The target is a DUF4102 domain-containing protein from Bradyrhizobium: MAEGDPIRIIPHRGVDDDCGSVEVWFADGRKSVRFYWDNLVSRRLNPNTVTREQAIEKATALARAELDKLDNPE

The starting nanobody, numbered sequentially along its chain: QVQLQESGGGLVQPGGSLRLSCAASGFTVRTYVMSWVRQAPGEGREWVSGINPLLGEIDYADSVKGRFTIARDNVKNTLYLLMDSLKSDDTAVYYCAKGRGYLLTDDLSTLDSWGQGTQVTVSS

The predicted pose of the binder on its target:
């Protein structure tokens, strides 16, 4: 536990600036969750592949839901 | 209910400093995009600074870069704007605002909750 925040969102660059992942990192040691993205339509082979904005949205929603649980344990 | 209350404004001489505070309730500042916005007399609202704490992103309007610092205190659930090297052009009502979105932006339409504002007057 090196940071004061219990949950962080960490962007990672892919092979170039047009792809990557967004990691939801948990200070309690729980396995990180990653949302992969690619902004080049021609590189999105799977119709469920998302844009960077969509990956950040998913990561933010998860982080908020998990932090809400910590703030409202009952 | 989401509530934001600014404080710390006042009268200050050019070159002076102020720290504005924005006490938040009904949500936590640690997970939401937050912004400071100002409105000078007779003018529209101008975005000043914002923070996305989950991504660790901070940005400033060019007019205040190097003079203003946005900060937060998660224990007090409070957002701050540290203003240094104040100029007469900084005279305005300063508002704290909460974004509903997940990306840091200077687009004021993304702000869904606003405080009442605190007056900053820079005069010799």

Every structure and binding verdict here comes from computation rather than measurement.

## Step 1: L54I

The binder's Leu54, in CDR2, rests against target Ile9 and Ala63, and its backbone hydrogen-bonds to that of Ile9. Is the L54I variant a stronger binder?

No, it is predicted to be weaker, so the start remains the baseline. No reliable bound structure emerges. Isoleucine branches closer to the backbone than leucine, which may disturb pairing with the target's strand.

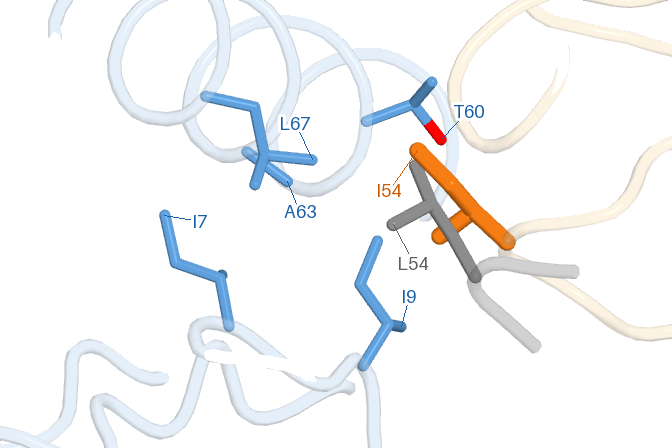
L54I beside target Ile9 and Ala63, with the old side chain gray, the new one orange and target residues blue. Only one of the repeated predictions is pictured each time, with dashes for its possible hydrogen bonds; the text follows the consensus of the predictions, so the two can differ.

## Step 2: Y32F, L54I and Y102N

The binder's Tyr32 (CDR1) touches target Arg64, while Tyr102 (CDR3) lies across Glu53, Ile56, Glu57 and Thr60 on the target's helix. How does replacing both, alongside L54I, affect the favorability of binding?

Predicted favorability goes down, and the baseline stays. The binder's placement is uncertain. Asparagine probably covers less helix than a ring does, but L54I already hurts alone.

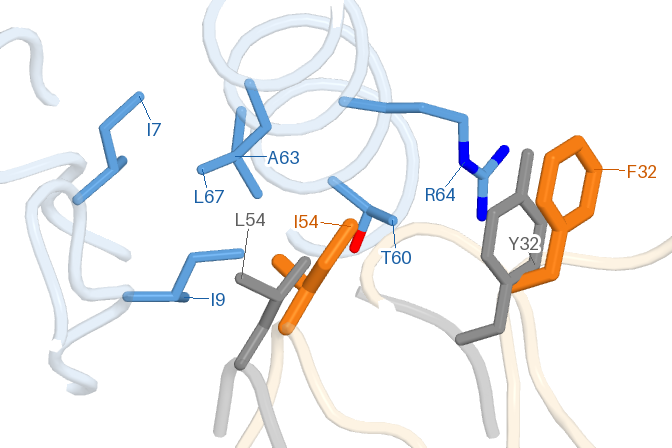
L54I and Y32F near target Ile9, Ala63 and Arg64.

## Step 3: Y32M, Y102N and L103V

These replacements remove the same tyrosines and shorten CDR3's Leu103, which touches target Glu53 and Ile56. Does binding rise?

No, predicted binding falls, and the variant is dropped. Lost nonpolar packing is a plausible cause, though without a dependable model of the complex or separate tests, no single replacement takes the blame.

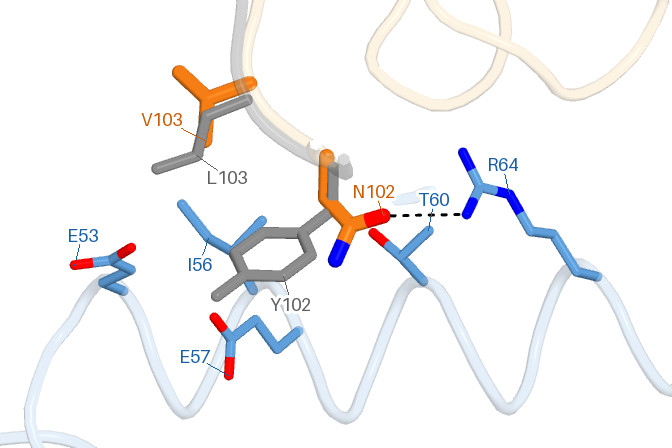
Y102N and L103V near target Glu53, Ile56, Glu57 and Thr60.

## Step 4: G99D

The binder's Gly99, in CDR3, makes no lasting contact with the target. True or false: would G99D boost affinity?

True, predicted affinity goes up, and G99D joins the baseline. Asp99 makes no lasting contact either, so contacts don't explain the gain. Replacing a flexible glycine might help the loop hold its binding shape.

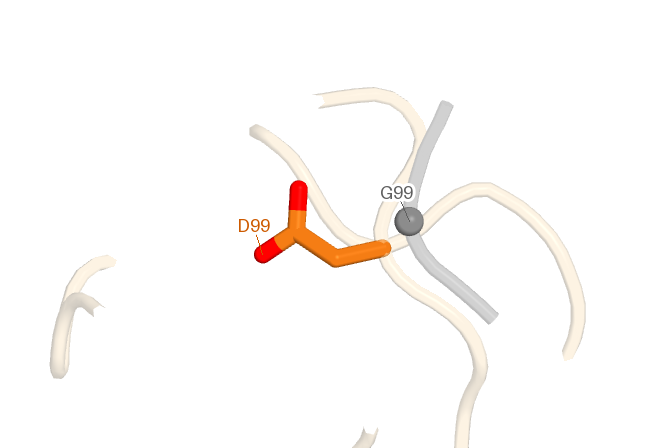
G99D, with no target residue close enough to be drawn.

## Step 5: Y32E, L54Y and Y102I

In the baseline, Tyr32 meets target Arg64, Leu54 meets target Ile9, Thr60 and Ala63, and Tyr102 meets target Ile56, Glu57 and Thr60. How does replacing all three alter the interaction?

The modelled interaction is greatly diminished, and the baseline holds. No trustworthy binding arrangement is found. Tyrosine may be too bulky at 54, while the other replacements each remove a packing ring.

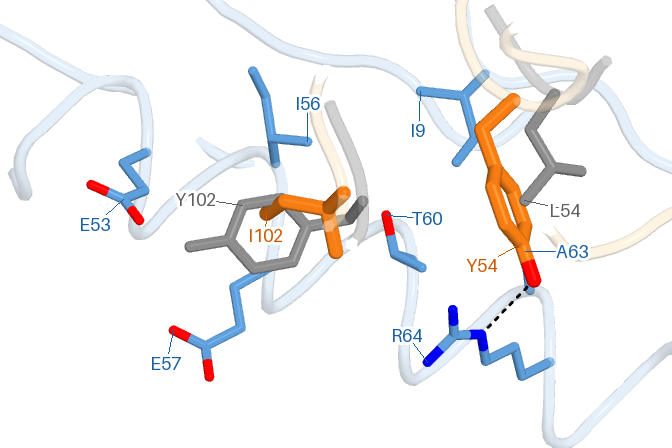
L54Y and Y102I near target Ile9, Ile56, Thr60 and Ala63.

## Step 6: G101W and Y102R

In CDR3, Gly101 hydrogen-bonds to target Arg64 through its backbone, next to Tyr102 on the helix. Is the variant with G101W and Y102R a stronger binder?

No, it is predicted to be far weaker and is discarded. Its bound geometry is unresolved. Tryptophan may crowd the loop's approach to the target, and arginine may be a poor substitute for a ring.

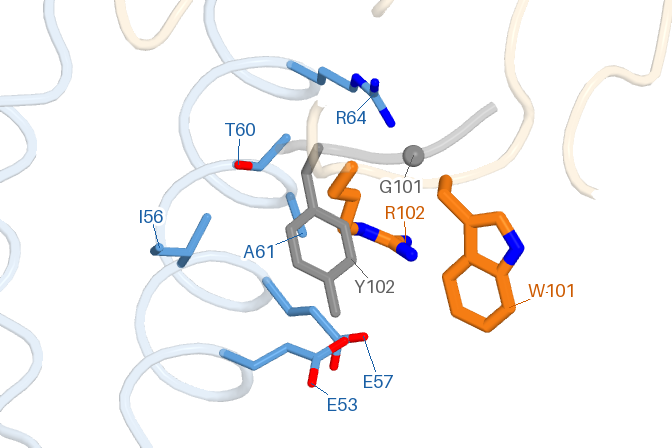
G101W and Y102R near target Glu57, Thr60, Ala61 and Arg64.

## Step 7: V29I, T31Y and L54I

In CDR1, Val29 has no persistent target contact, while Thr31 touches target Arg64 and Leu67 and makes a backbone hydrogen bond to the former. What happens to the favorability of binding when both change along with L54I?

It goes down in the prediction, leaving the baseline unchanged. The complex is too uncertain to read, and L54I could account for the loss by itself.

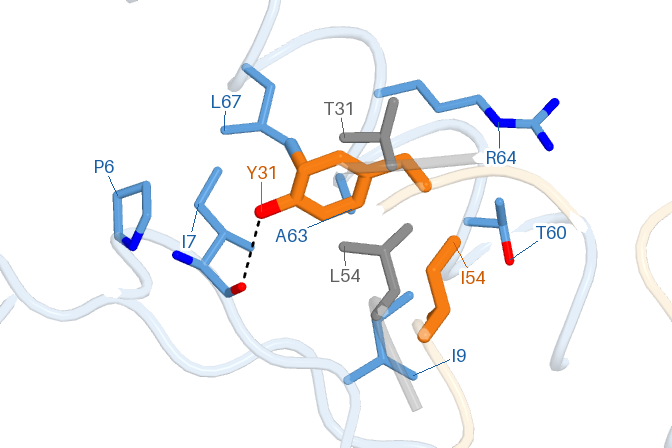
L54I and T31Y near target Ile9, Ala63, Arg64 and Leu67.

## Step 8: L54I with Asp99 present

The binder's Leu54 still pairs with target Ile9 and nestles against Thr60 and Ala63. Does binding rise after L54I alone on this baseline?

No, predicted binding falls sharply, and leucine stays. Again there is no reliable bound structure. Since the two side chains are isomers, shape seems to matter here beyond size or hydrophobicity.

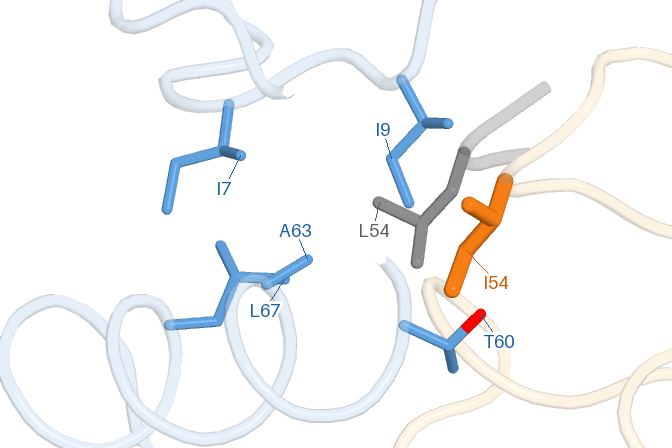
L54I among target Ile7, Ile9, Thr60, Ala63 and Leu67.

## Step 9: T28R, T31R and Y102F

CDR1's Thr28 only grazes target Asp71, Thr31 sits against target Arg64 and Leu67, and Tyr102 covers target Ile56, Glu57 and Thr60. Is it true that these replacements would boost affinity?

Yes, computed affinity goes up, and all three enter the baseline. Arg28 still only grazes the target. Arg31 forms salt bridges with target Asp68 and Asp71, and Phe102 extends the ring's packing to target Glu53. This step cannot separate their contributions.

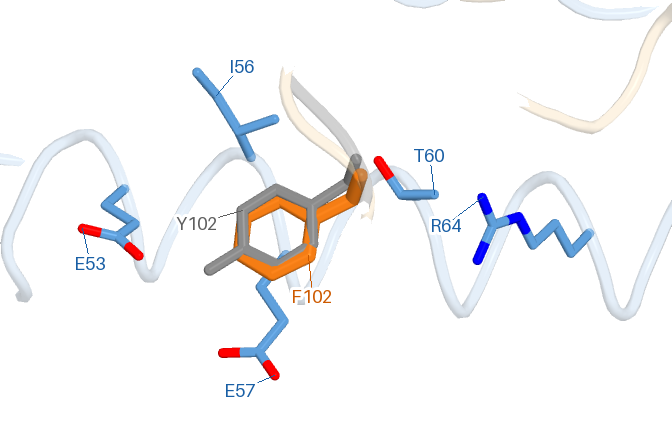
Y102F against target Glu53, Ile56, Glu57 and Thr60.

## Step 10: R31T

Besides its salt bridges, the binder's Arg31 hydrogen-bonds to the backbone of target Leu67. How does returning to threonine alter the interaction?

The predicted interaction is enhanced, and Thr31 is carried forward. It gives up those bonds, keeps its backbone hydrogen bond to target Arg64 and regains packing there, while binder Arg28 settles against target Asp71. A compact fit seems worth more here than salt bridges, which often gain little when exposed to water.

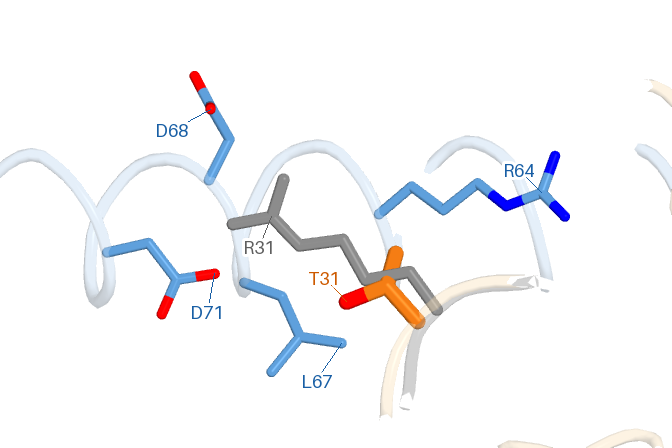
R31T near target Arg64, Leu67, Asp68 and Asp71.

## Step 11: F102Y

The binder's Phe102 spans target Glu53, Ile56, Glu57 and Thr60. Does restoring the hydroxyl with F102Y make a stronger binder?

No, it is predicted to be weaker, so Phe102 stays. Both Tyr102 and its neighbor Leu103 lose contact with target Glu53. The plain ring probably sits better on the nonpolar parts of these helix side chains.

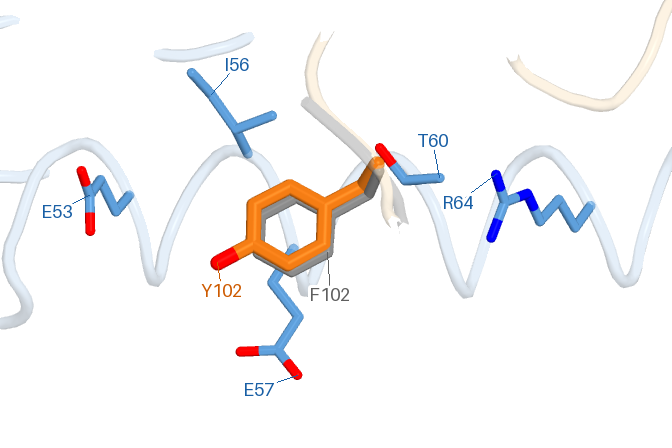
F102Y beside target Glu53, Ile56, Glu57 and Thr60.

## Step 12: R30W, L54M and R100Y

CDR1's Arg30 touches target Pro6 and Leu67 and forms a salt bridge with Asp71. Binder Leu54 lies against target Ile9 and Ala63, and CDR3's Arg100 just brushes target Arg64. How does replacing all three affect the favorability of binding?

Computed favorability drops steeply, and none is kept. No clear binding mode remains. Losing both the salt bridge and leucine's fit may be responsible.

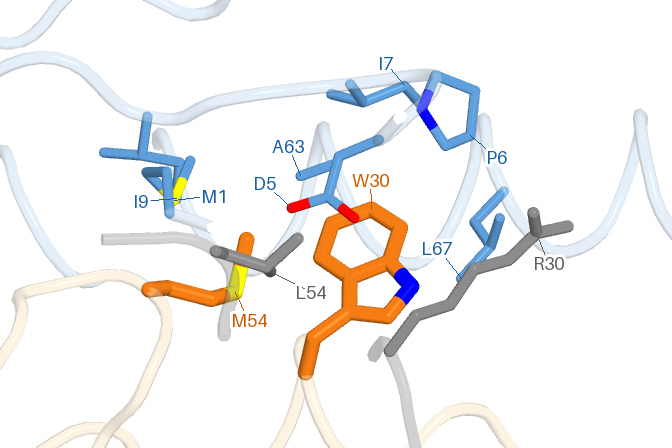
R30W and L54M near target Pro6, Ile9, Ala63 and Leu67.

## Step 13: V33I and L55M

CDR1's Val33 scarcely reaches target Arg64, and CDR2's Leu55 touches Ile9 and Pro11 on the target's strand. Does binding rise after V33I and L55M?

Yes, predicted binding rises, and both join the baseline. Ile33 remains peripheral, while Met55 keeps the strand contacts and also reaches target Ile56. Its longer, flexible side chain plausibly helps by linking strand and helix, though neither replacement is tested alone.

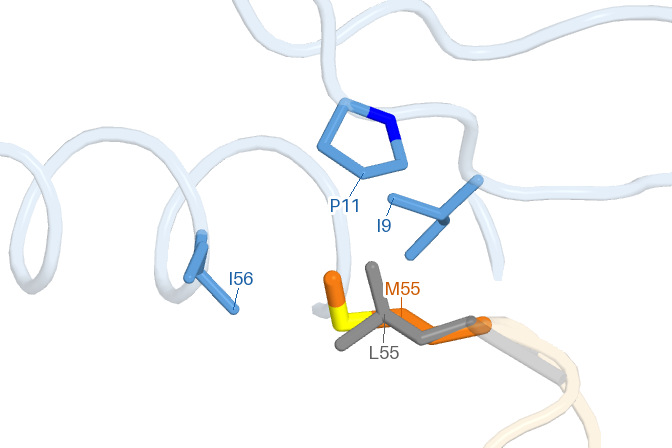
L55M with target Ile9, Pro11 and Ile56.

## Step 14: R30W

The binder's Arg30 now leans on target Leu67 and pairs with Asp71. True or false: would R30W alone boost affinity?

False, expected affinity goes down, and Arg30 stays. Trp30 packs against target Pro6 and Leu67 but cannot form the salt bridge, and binder Met55 loses target Pro11. Binder Arg28 takes over the pairing with Asp71, apparently without making up the difference.

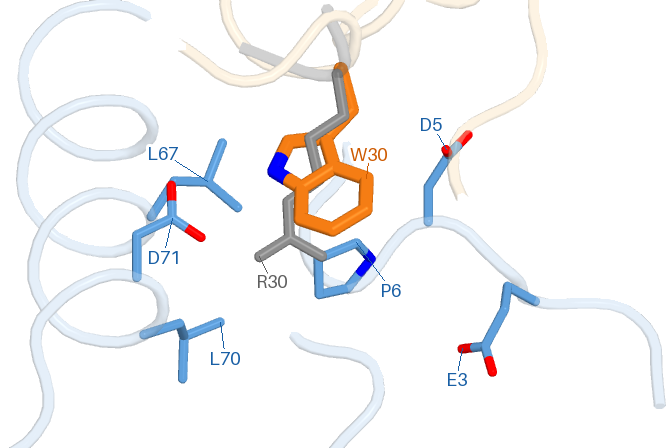
R30W near target Pro6, Leu67 and Asp71.

## Step 15: R30K and F102V

R30K keeps the positive charge beside target Leu67 and Asp71, while F102V removes the ring lying along the helix from Glu53 to Thr60. How does the pair alter the interaction?

The modelled interaction is diminished, so the baseline stands. Lys30 retains the salt bridge but loses target Leu67, and Val102 loses target Glu53. Hydrogen bonds from binder Asn74 to target Asp5 and binder Gly101 to target Arg64 also vanish, suggesting that the smaller side chains loosen the wider interface.

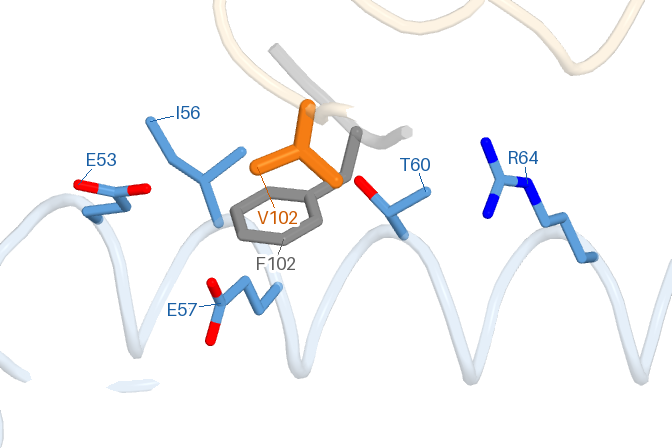
F102V beside target Glu53, Ile56, Glu57 and Thr60.

## Step 16: R28T, T31K and M55N

Arg28 touches target Asp71, Thr31 touches target Arg64 and Leu67, and Met55 spans target Ile9, Pro11 and Ile56. Is the triple variant a stronger binder?

No, it is predicted to be weaker and is set aside. Thr28 hydrogen-bonds to target Asp71. Lys31, like arginine earlier, gains salt bridges to target Asp68 and Asp71 but loses packing on Arg64. Asn55 retains only target Ile9. The lost packing probably outweighs the new polar bonds.

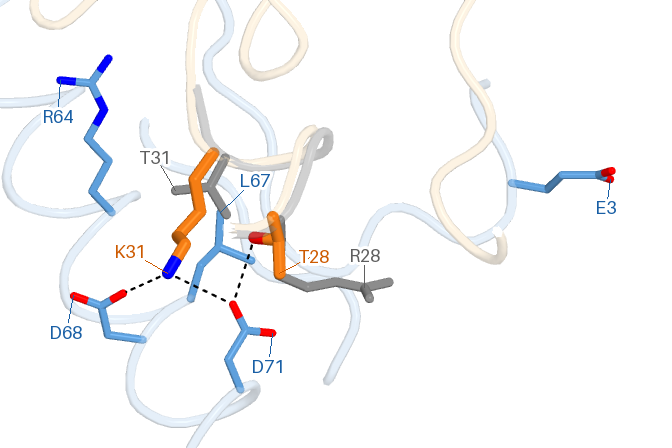
T31K and R28T near target Arg64, Leu67, Asp68 and Asp71.

## Step 17: M55I, F102H and L103T

The binder's Met55, Phe102 and Leu103 converge on target Ile56. Does binding rise when all three are replaced?

No, predicted binding falls, and the baseline is retained. Ile55 and His102 keep their other contacts but lose target Ile56, and Thr103 has no stable contact. Uncovering that hydrophobic residue is the likely cost.

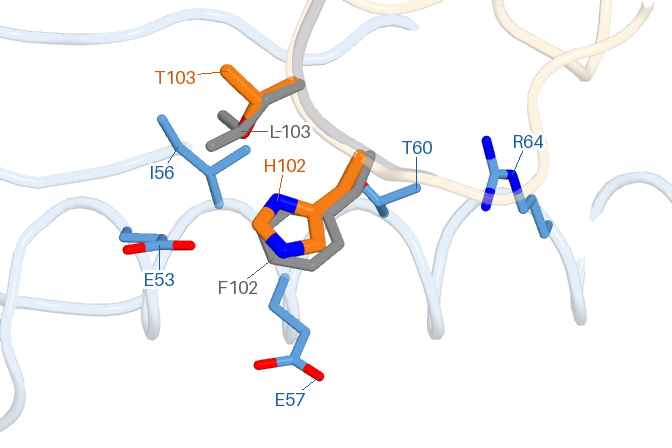
F102H and L103T near target Glu53, Ile56, Glu57 and Thr60.

## What the predictions favor

The best design carries T28R, V33I, L55M, G99D and Y102F, and is predicted to bind far better than the start: QVQLQESGGGLVQPGGSLRLSCAASGFRVRTYIMSWVRQAPGEGREWVSGINPLMGEIDYADSVKGRFTIARDNVKNTLYLLMDSLKSDDTAVYYCAKDRGFLLTDDLSTLDSWGQGTQVTVSS

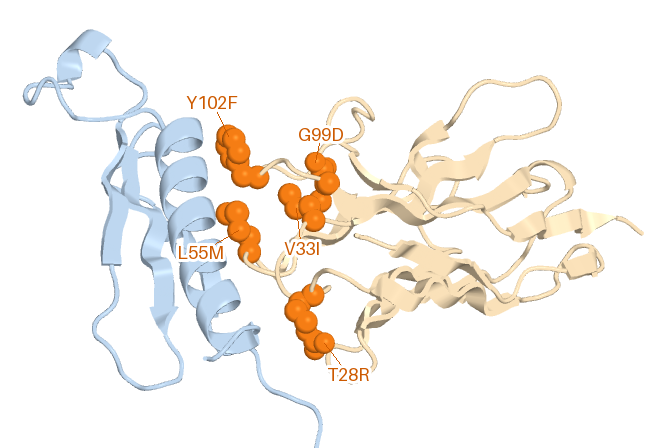
The final complex, with the target pale blue, the binder pale orange and side chains that differ from the start as orange spheres.

The predictions favor nonpolar cover across the target's strand and helix. The clearest preferences are binder Leu54 against target Ile9 and Ala63, and binder Phe102 along the helix. Met55 and Leu103 complete the cover of target Ile56, though their support comes from combined replacements.

Around that patch, the models favor Arg30 pairing with target Asp71 and a compact Thr31 against target Arg64 and Leu67. Binder Tyr32 and the backbones of Arg100 and Gly101 also hold target Arg64, while framework Arg72 and Asn74 engage target Asp5. Aspartate beats glycine at binder position 99 without any lasting contact.

The changes to avoid are isoleucine at 54, tyrosine at 102, tryptophan at 30 and, probably, smaller or more polar residues around target Ile56. Long, positively charged side chains at 31 also look unfavorable, since their extra salt bridges come at the expense of close packing.